# Substitutions in a minibinder against a bacterial peptide-methionine (R)-S-oxide reductase

Target reductase: MKRGVKIKTVQIYNARQNKVAEVEKIEKSDADWKKLLTKKQYEITTRKRTESPGTCPFNTIHEPGIFQCVRCNTHLFRSSTKFESGTGWPSFYEPVSDLNIVEETDRSSGMIRIEVLCARCGSHLGHVFDDGPPPTGRRYCMNGLALKFVSEGQL

Starting 68-residue binder: DRRELRRLRREIERLEREAERQGKRQATLMARWYLKKYDKYMADGSMSDAERIVHVRGMVATLEFMLQ

Structure prediction before any mutation:
Amino acid sequence: MKRGVKIKTVQIYNARQNKVAEVEKIEKSDADWKKLLTKKQYEITTRKRTESPGTCPFNTIHEPGIFQCVRCNTHLFRSSTKFESGTGWPSFYEPVSDLNIVEETDRSSGMIRIEVLCARCGSHLGHVFDDGPPPTGRRYCMNGLALKFVSEGQL
Amino acid sequence: DRRELRRLRREIERLEREAERQGKRQATLMARWYLKKYDKYMADGSMSDAERIVHVRGMVATLEFMLQ
Repeated sequence: MKRGVKIKTVQIYNARQNKVAEVEKIEKSDADWKKLLTKKQYEITTRKRTESPGTCPFNTIHEPGIFQCVRCNTHLFRSSTKFESGTGWPSFYEPVSDLNIVEETDRSSGMIRIEVLCARCGSHLGHVFDDGPPPTGRRYCMNGLALKFVSEGQL
Repeated sequence: DRRELRRLRREIERLEREAERQGKRQATLMARWYLKKYDKYMADGSMSDAERIVHVRGMVATLEFMLQ
């Protein structure tokens, strides 16, 4: 069994080192994630629940740094791409790299949206829309409980 | 309060000019996008002025961070 198991990998951009590396994908059961996360983090990232608007502390962060996946610490967004969207969720106009996220069609709400997932661990992060600011026109609308902020001074 | 909204709009305009003077293209483009959003918020009859102020203050804070 062990000899027939192929380790899955993914290319991930490291925004601190400005390098792409091949890293092992992180696959865990829902039960394992439940043990590792707070209840609210688990419900958002693993069960795809949506955080209430306006409750995220990241809405007011104005310092340089990187927002990372709460499950696996993959770099997702720079604070420099964060903007006020008027929605009550933290919003970004582009990720640190398209390599670090997966975008998938989501029909679960009775409308078509594009779900954004962490490329390394598959965490639900939020959704992306086409009503954002230049230069991308994209609005990555993220659940704050799916993110962890690491300031530039903490490196 | 419509006076506070007008004050906030003038602040976005000031930050746009500051961004242009510093050659900060992204901040300039964001400020222009925010002025369009501001006009949409003012035309949106379902928003209260208190709701508008919250969002427009967020716009100003974002631009101030981009210009640091």

The site consists mostly of target loops: His62 to Pro64, a stretch around Phe83 and Glu84, and the prolines Pro133 to Pro135. The binder faces them with helix 2 (including positions 26 to 41) and helix 3 (including 54 to 65). All structures here are modelled, and every verdict on binding is a prediction, not a measurement. Each variant is compared with its parent, the best design so far.

## M59A and A61Y

Binder Met59 grazes target Glu84, and Ala61 rests against target His62. What do M59A and A61Y do?

They are predicted to be neutral, so the parent stays. Both contacts persist, suggesting some freedom in side-chain size.

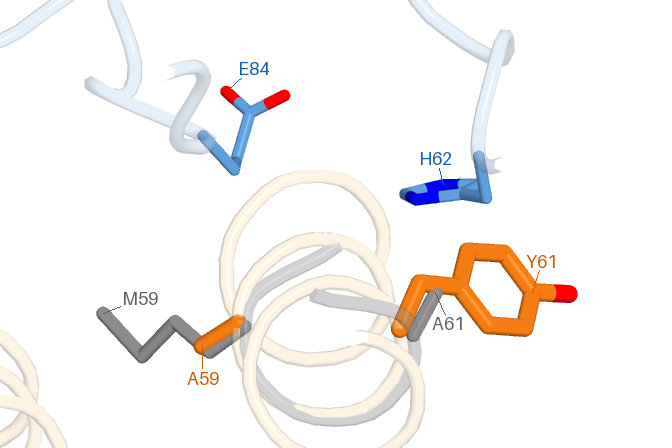
M59A and A61Y near target His62 and Glu84, with old side chains gray, new ones orange and target residues blue. Dashes in these pictures mark polar contacts in a single prediction; the discussion ignores those that don't recur across predictions.

## W33F and F65T

Binder Trp33 lies against target Phe83 and Gly132 to Pro134, while Phe65 covers target His62 to Pro64 and Ser79. How do W33F and F65T fare?

The variant ranks lower and cannot be placed reliably. Shrinking both aromatic residues probably sacrifices packing surface.

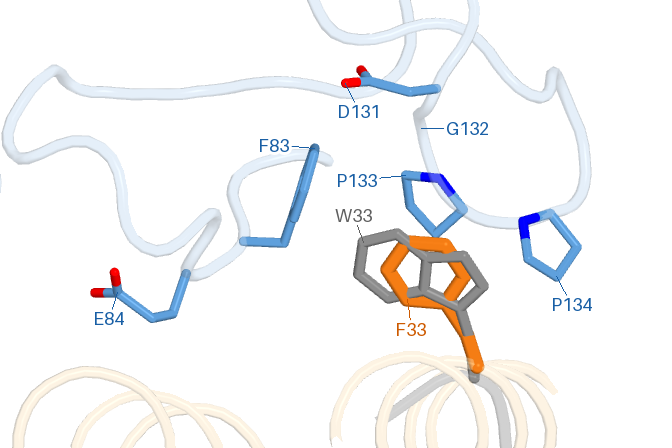
W33F beside target Phe83 and Gly132 to Pro134.

## Q26F and H55N

Binder Gln26 touches target Pro135, and His55 hydrogen-bonds to the backbone of target Gly86. What follows from Q26F and H55N?

Predicted affinity is lower. With no dependable pose, neither substitution can be singled out.

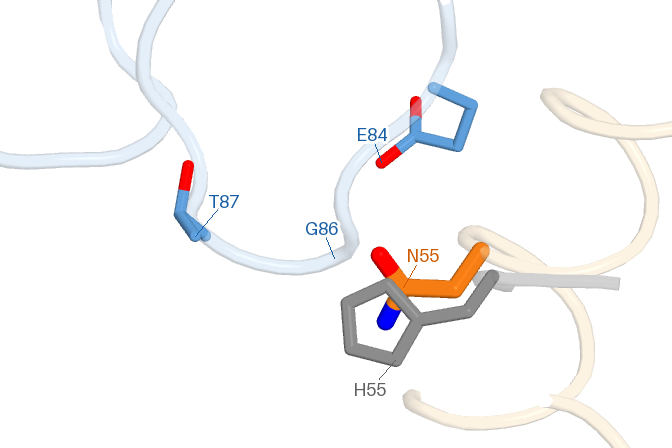
H55N near target Glu84 and Gly86.

## L29P and Y34W

Binder Leu29 meets target Pro134, and Tyr34 hydrogen-bonds to the backbone of target Glu84. What about L29P with Y34W?

The pair is predicted to be strongly deleterious, and its placement is uncertain. Proline may disrupt helix 2, and tryptophan lacks tyrosine's hydrogen-bonding hydroxyl.

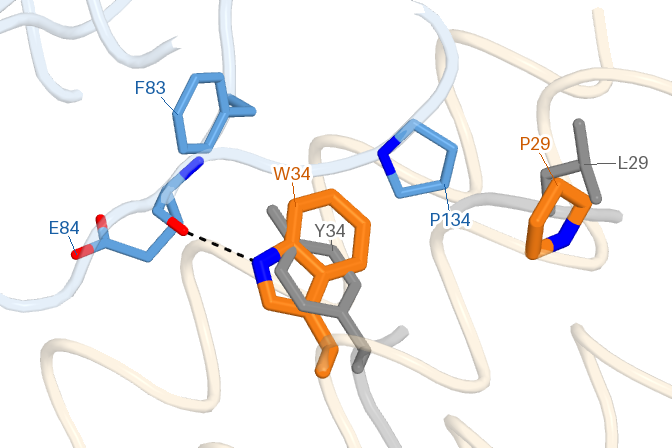
L29P and Y34W with target Phe83, Glu84 and Pro134.

## Y41R and T62I

Binder Tyr41 brushes target Ser85 and Gly86, while Thr62 contacts target Phe83. How do Y41R and T62I compare?

This variant outperforms the parent in silico and replaces it. Arg41 hydrogen-bonds to the backbone of target Ser85, Ile62 spans target His62 and Phe83, and binder Met59 settles against target Glu84. The new bond, the added nonpolar packing or both could be responsible.

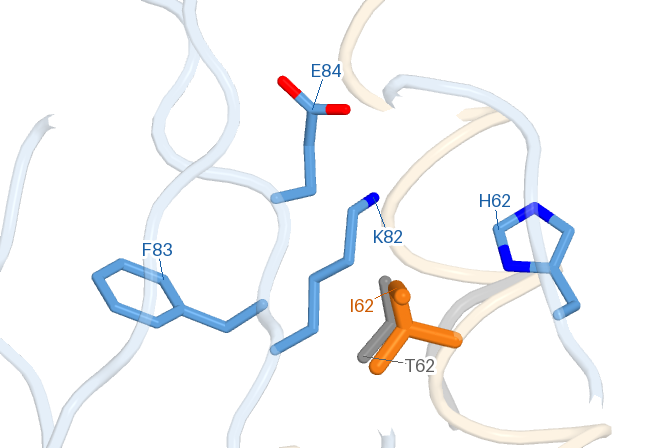
T62I near target His62 and Phe83.

## Q22R and I62V

Binder Gln22, in helix 1, has no lasting target contact, whereas Ile62 bridges target His62 and Phe83. Do Q22R and I62V matter?

They are predicted to be harmless but are not kept. Arg22 finds no partner, and Val62 retains only target Phe83, so reaching target His62 from here may be dispensable.

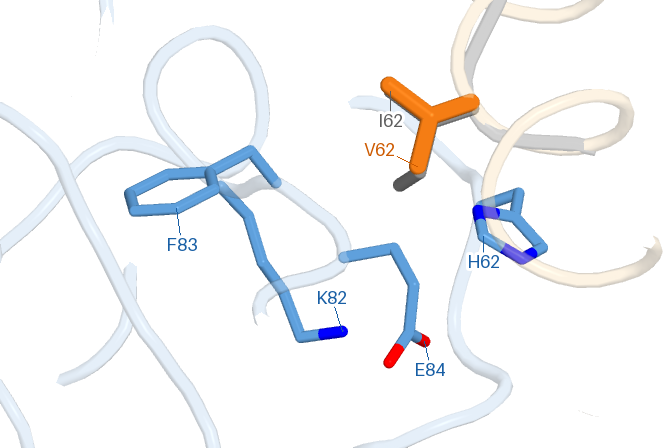
I62V near target His62 and Phe83.

## M30I and W33S

Binder Met30 nestles against target Phe83, Tyr93 and Pro133, beside Trp33 on target Phe83 and the proline loop. What happens with M30I and W33S?

The variant ranks far lower, with no trustworthy pose. Serine cannot replace a broad ring, and branched isoleucine may fit less well than flexible methionine.

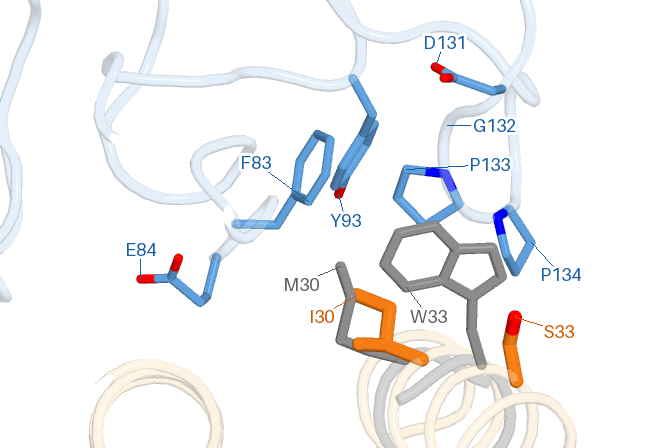
M30I and W33S overlaid on the parent's pose, near target Phe83, Tyr93 and Pro133.

## K37Q and H55I

Binder Lys37 makes no regular contact, while His55 now hydrogen-bonds to target Glu84 and the Gly86 backbone. What is the effect of K37Q and H55I?

Predicted affinity is higher, and both are carried forward. Ile55 sits against target Gly86 without those bonds, and Gln37 stays unengaged. Nonpolar packing may be worth more here than hydrogen bonds that compete with water, though K37Q could contribute.

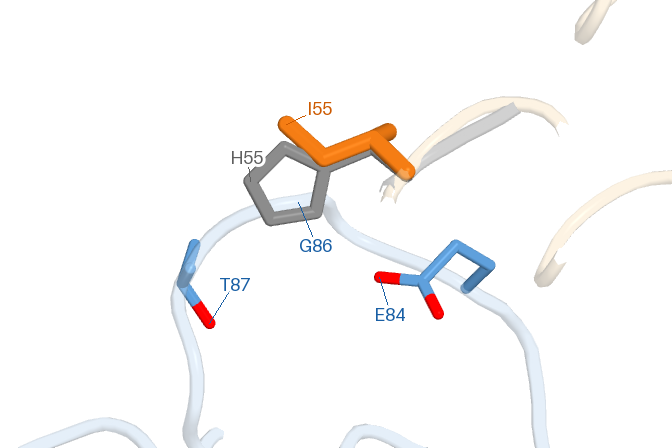
H55I beside target Glu84 and Gly86.

## I62Q and F65R

Binder Ile62 touches target His62 and Phe83, and Phe65 covers target His62 to Pro64. What if I62Q and F65R make both polar?

The variant underperforms in silico. Gln62 hydrogen-bonds to the backbone of target Lys82, and Arg65 to target His62. However, packing on target Glu63 and Pro64 disappears, and binder positions 61 and 62 lose their hold on target His62. The bonds apparently do not repay that loss.

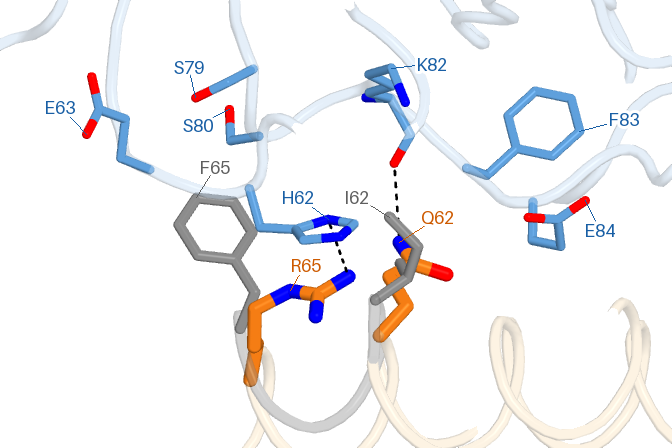
I62Q and F65R with target His62, Lys82 and Phe83.

## V54F and I55Y

Binder Val54 lacks a stable contact, and Ile55 leans on target Gly86. Where do V54F and I55Y rank?

They rank lower. Phe54 gains no partner, while Tyr55 reaches target Glu84 as well as Gly86, so the contacts do not explain the drop.

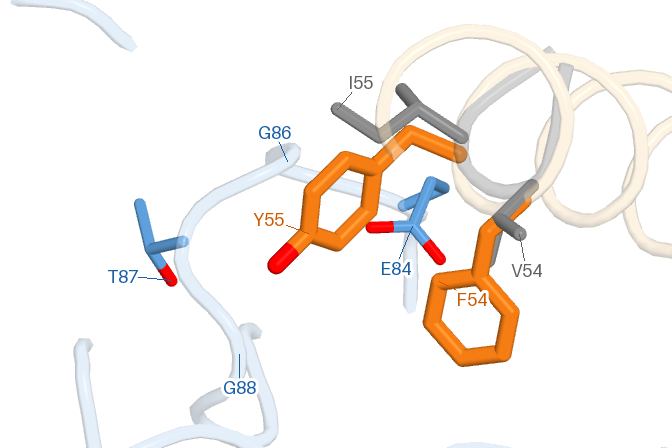
V54F and I55Y near target Glu84 and Gly86.

## L29M and F65Y

With binder Leu29 on target Pro134 and Phe65 on target His62 to Pro64, what do L29M and F65Y bring?

The pair is predicted to be harmful. The packing partners remain, and Tyr65 adds a hydrogen bond to target Ser79. The cause is unclear, though stripping water from the hydroxyl may be costly.

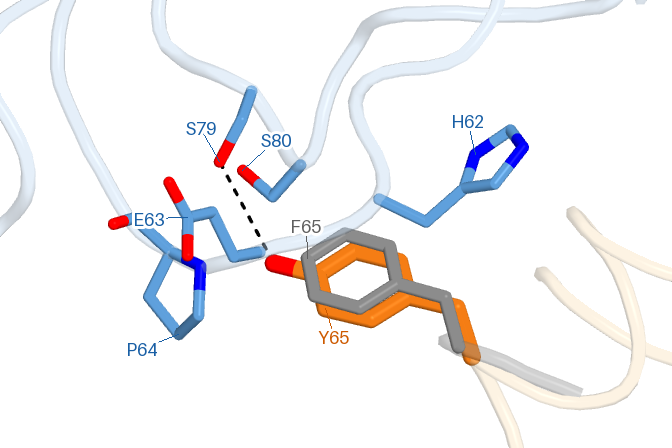
F65Y beside target His62 to Pro64 and Ser79.

## W33L and I62L

Binder Trp33 and Ile62 share target Phe83, also touching the target's proline loop and His62, respectively. How do W33L and I62L perform?

Predicted affinity is much lower, and no reliable pose emerges. Leucine is also hydrophobic, so size and shape probably matter at one or both positions.

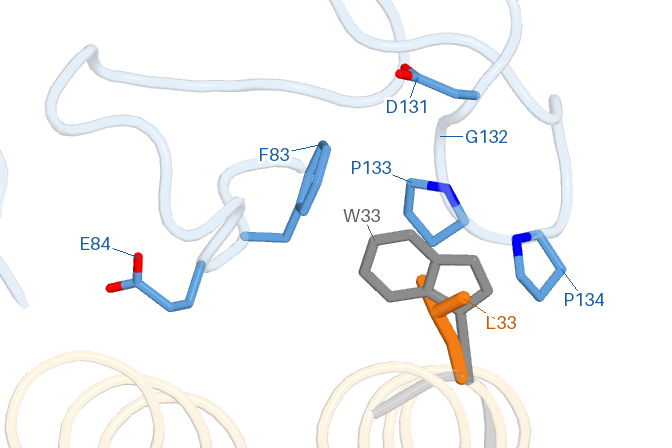
W33L overlaid on the parent's pose, near target Phe83 and Pro133.

## Q26W and F65N

Binder Gln26 meets target Pro135, and Phe65 lies across target His62 to Pro64. What comes of Q26W with F65N?

The variant greatly underperforms in silico. Trp26 covers target Pro134 and Pro135, but Asn65 only skims target His62. Losing the phenyl ring likely outweighs any gain at the prolines.

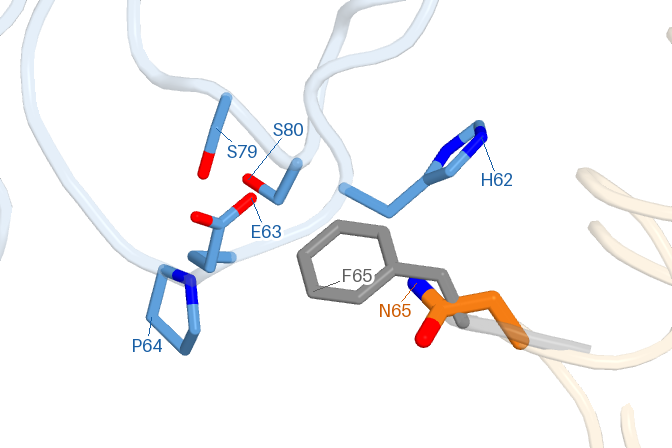
F65N near target His62 to Pro64.

## Q26R and F65G

Starting from those same contacts of binder Gln26 and Phe65, what do Q26R and F65G yield?

They are predicted to be deleterious. Arg26 keeps target Pro135, while Gly65 holds nothing, again pointing to the missing ring.

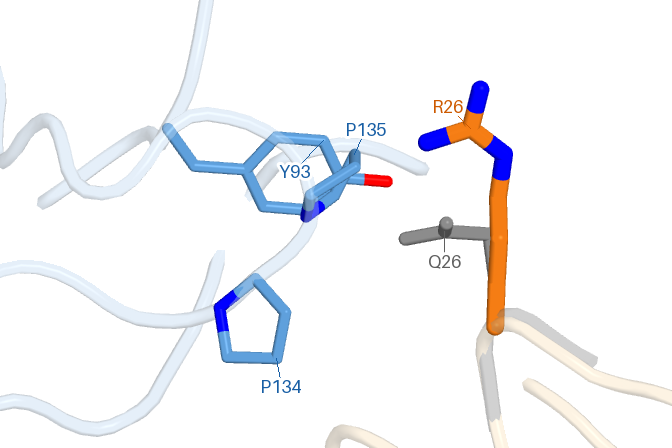
Q26R with target Tyr93, Pro134 and Pro135.

## I55S and A61G

Binder Ile55 rests on target Gly86, and Ala61 on target His62. What happens when I55S and A61G shorten both?

Predicted affinity is lower. Ser55 merely brushes target Glu84 and Gly86, and Gly61 scarcely reaches target His62. Thinner packing or a less stable helix could account for it.

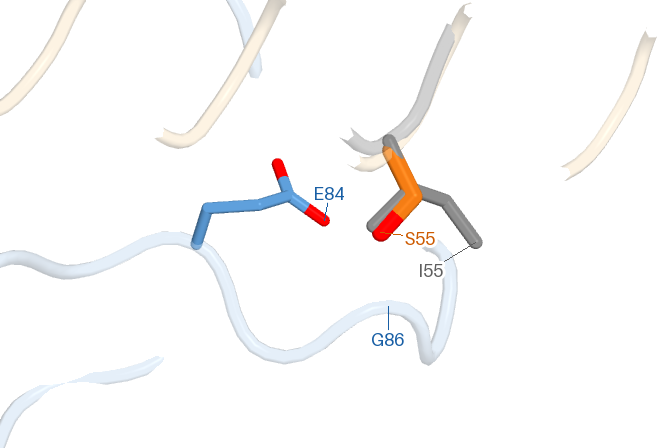
I55S near target Glu84 and Gly86.

## I55V and A61L

What if those binder residues, facing target Gly86 and His62, instead undergo I55V and A61L?

This variant ranks far lower. Val55 loses steady contact, and Leu61 only grazes target Phe83, suggesting that helix 3 sits differently. Bulk at 61 alone is an unlikely explanation, since tyrosine is tolerated there in an earlier variant.

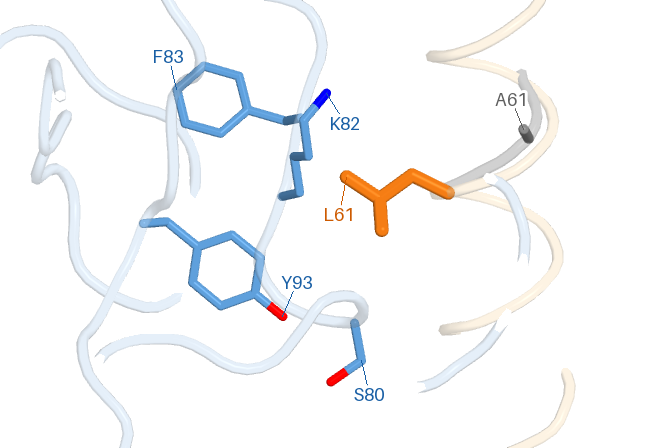
A61L near target Phe83 and Tyr93, with the parent overlaid on the variant's pose.

## Q22R and G45P

Neither binder Gln22 nor Gly45, in a loop, consistently touches the target. What do Q22R and G45P change?

They are predicted to be beneficial and are kept. Neither new residue engages the target, so contacts offer no explanation. Proline may stiffen the loop between helices 2 and 3, but its effect is not isolated.

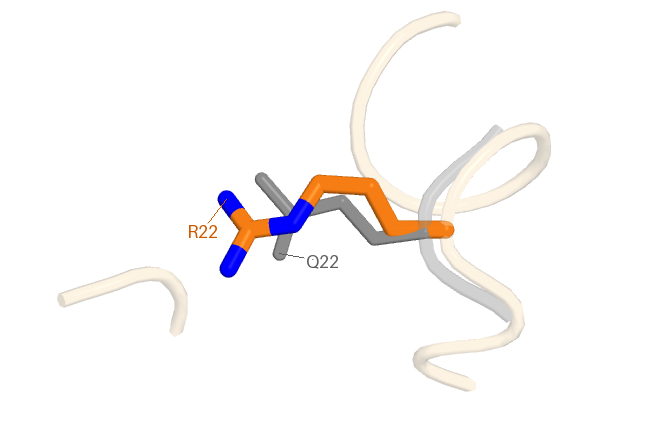
Q22R, with no target residue close enough to draw.

## What this target wants

The best design carries Q22R, K37Q, Y41R, G45P, H55I and T62I. It ranks far higher than the start, with a confidently predicted interface.

Final sequence: DRRELRRLRREIERLEREAERRGKRQATLMARWYLKQYDKRMADPSMSDAERIVIVRGMVAILEFMLQ

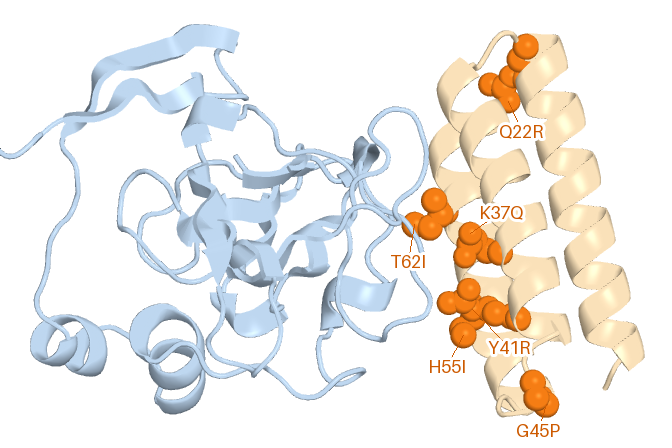
The final complex, with the target pale blue, the binder pale orange and substituted side chains as orange spheres.

The predictions favor broad nonpolar packing against the target's loops. On helix 2, binder Leu29, Met30 and Trp33 together cover target Phe83, Tyr93 and Gly132 to Pro134. On helix 3, they favor phenylalanine at 65 over target His62 to Pro64, isoleucine or valine at 62 against target Phe83, and isoleucine at 55 against target Gly86, supported by binder Met59 and Ala61. Hydrogen-bond donors complete the modelled interface: binder Gln26, Tyr34 and Arg41 reach the backbones of target Pro134, Glu84 and Ser85, respectively.

Because the substitutions come in pairs, individual preferences remain inferences. Still, the predictions argue against shrinking Trp33, replacing Phe65, putting proline within helix 2, or giving up packing at binder positions 62 and 65 for extra hydrogen bonds.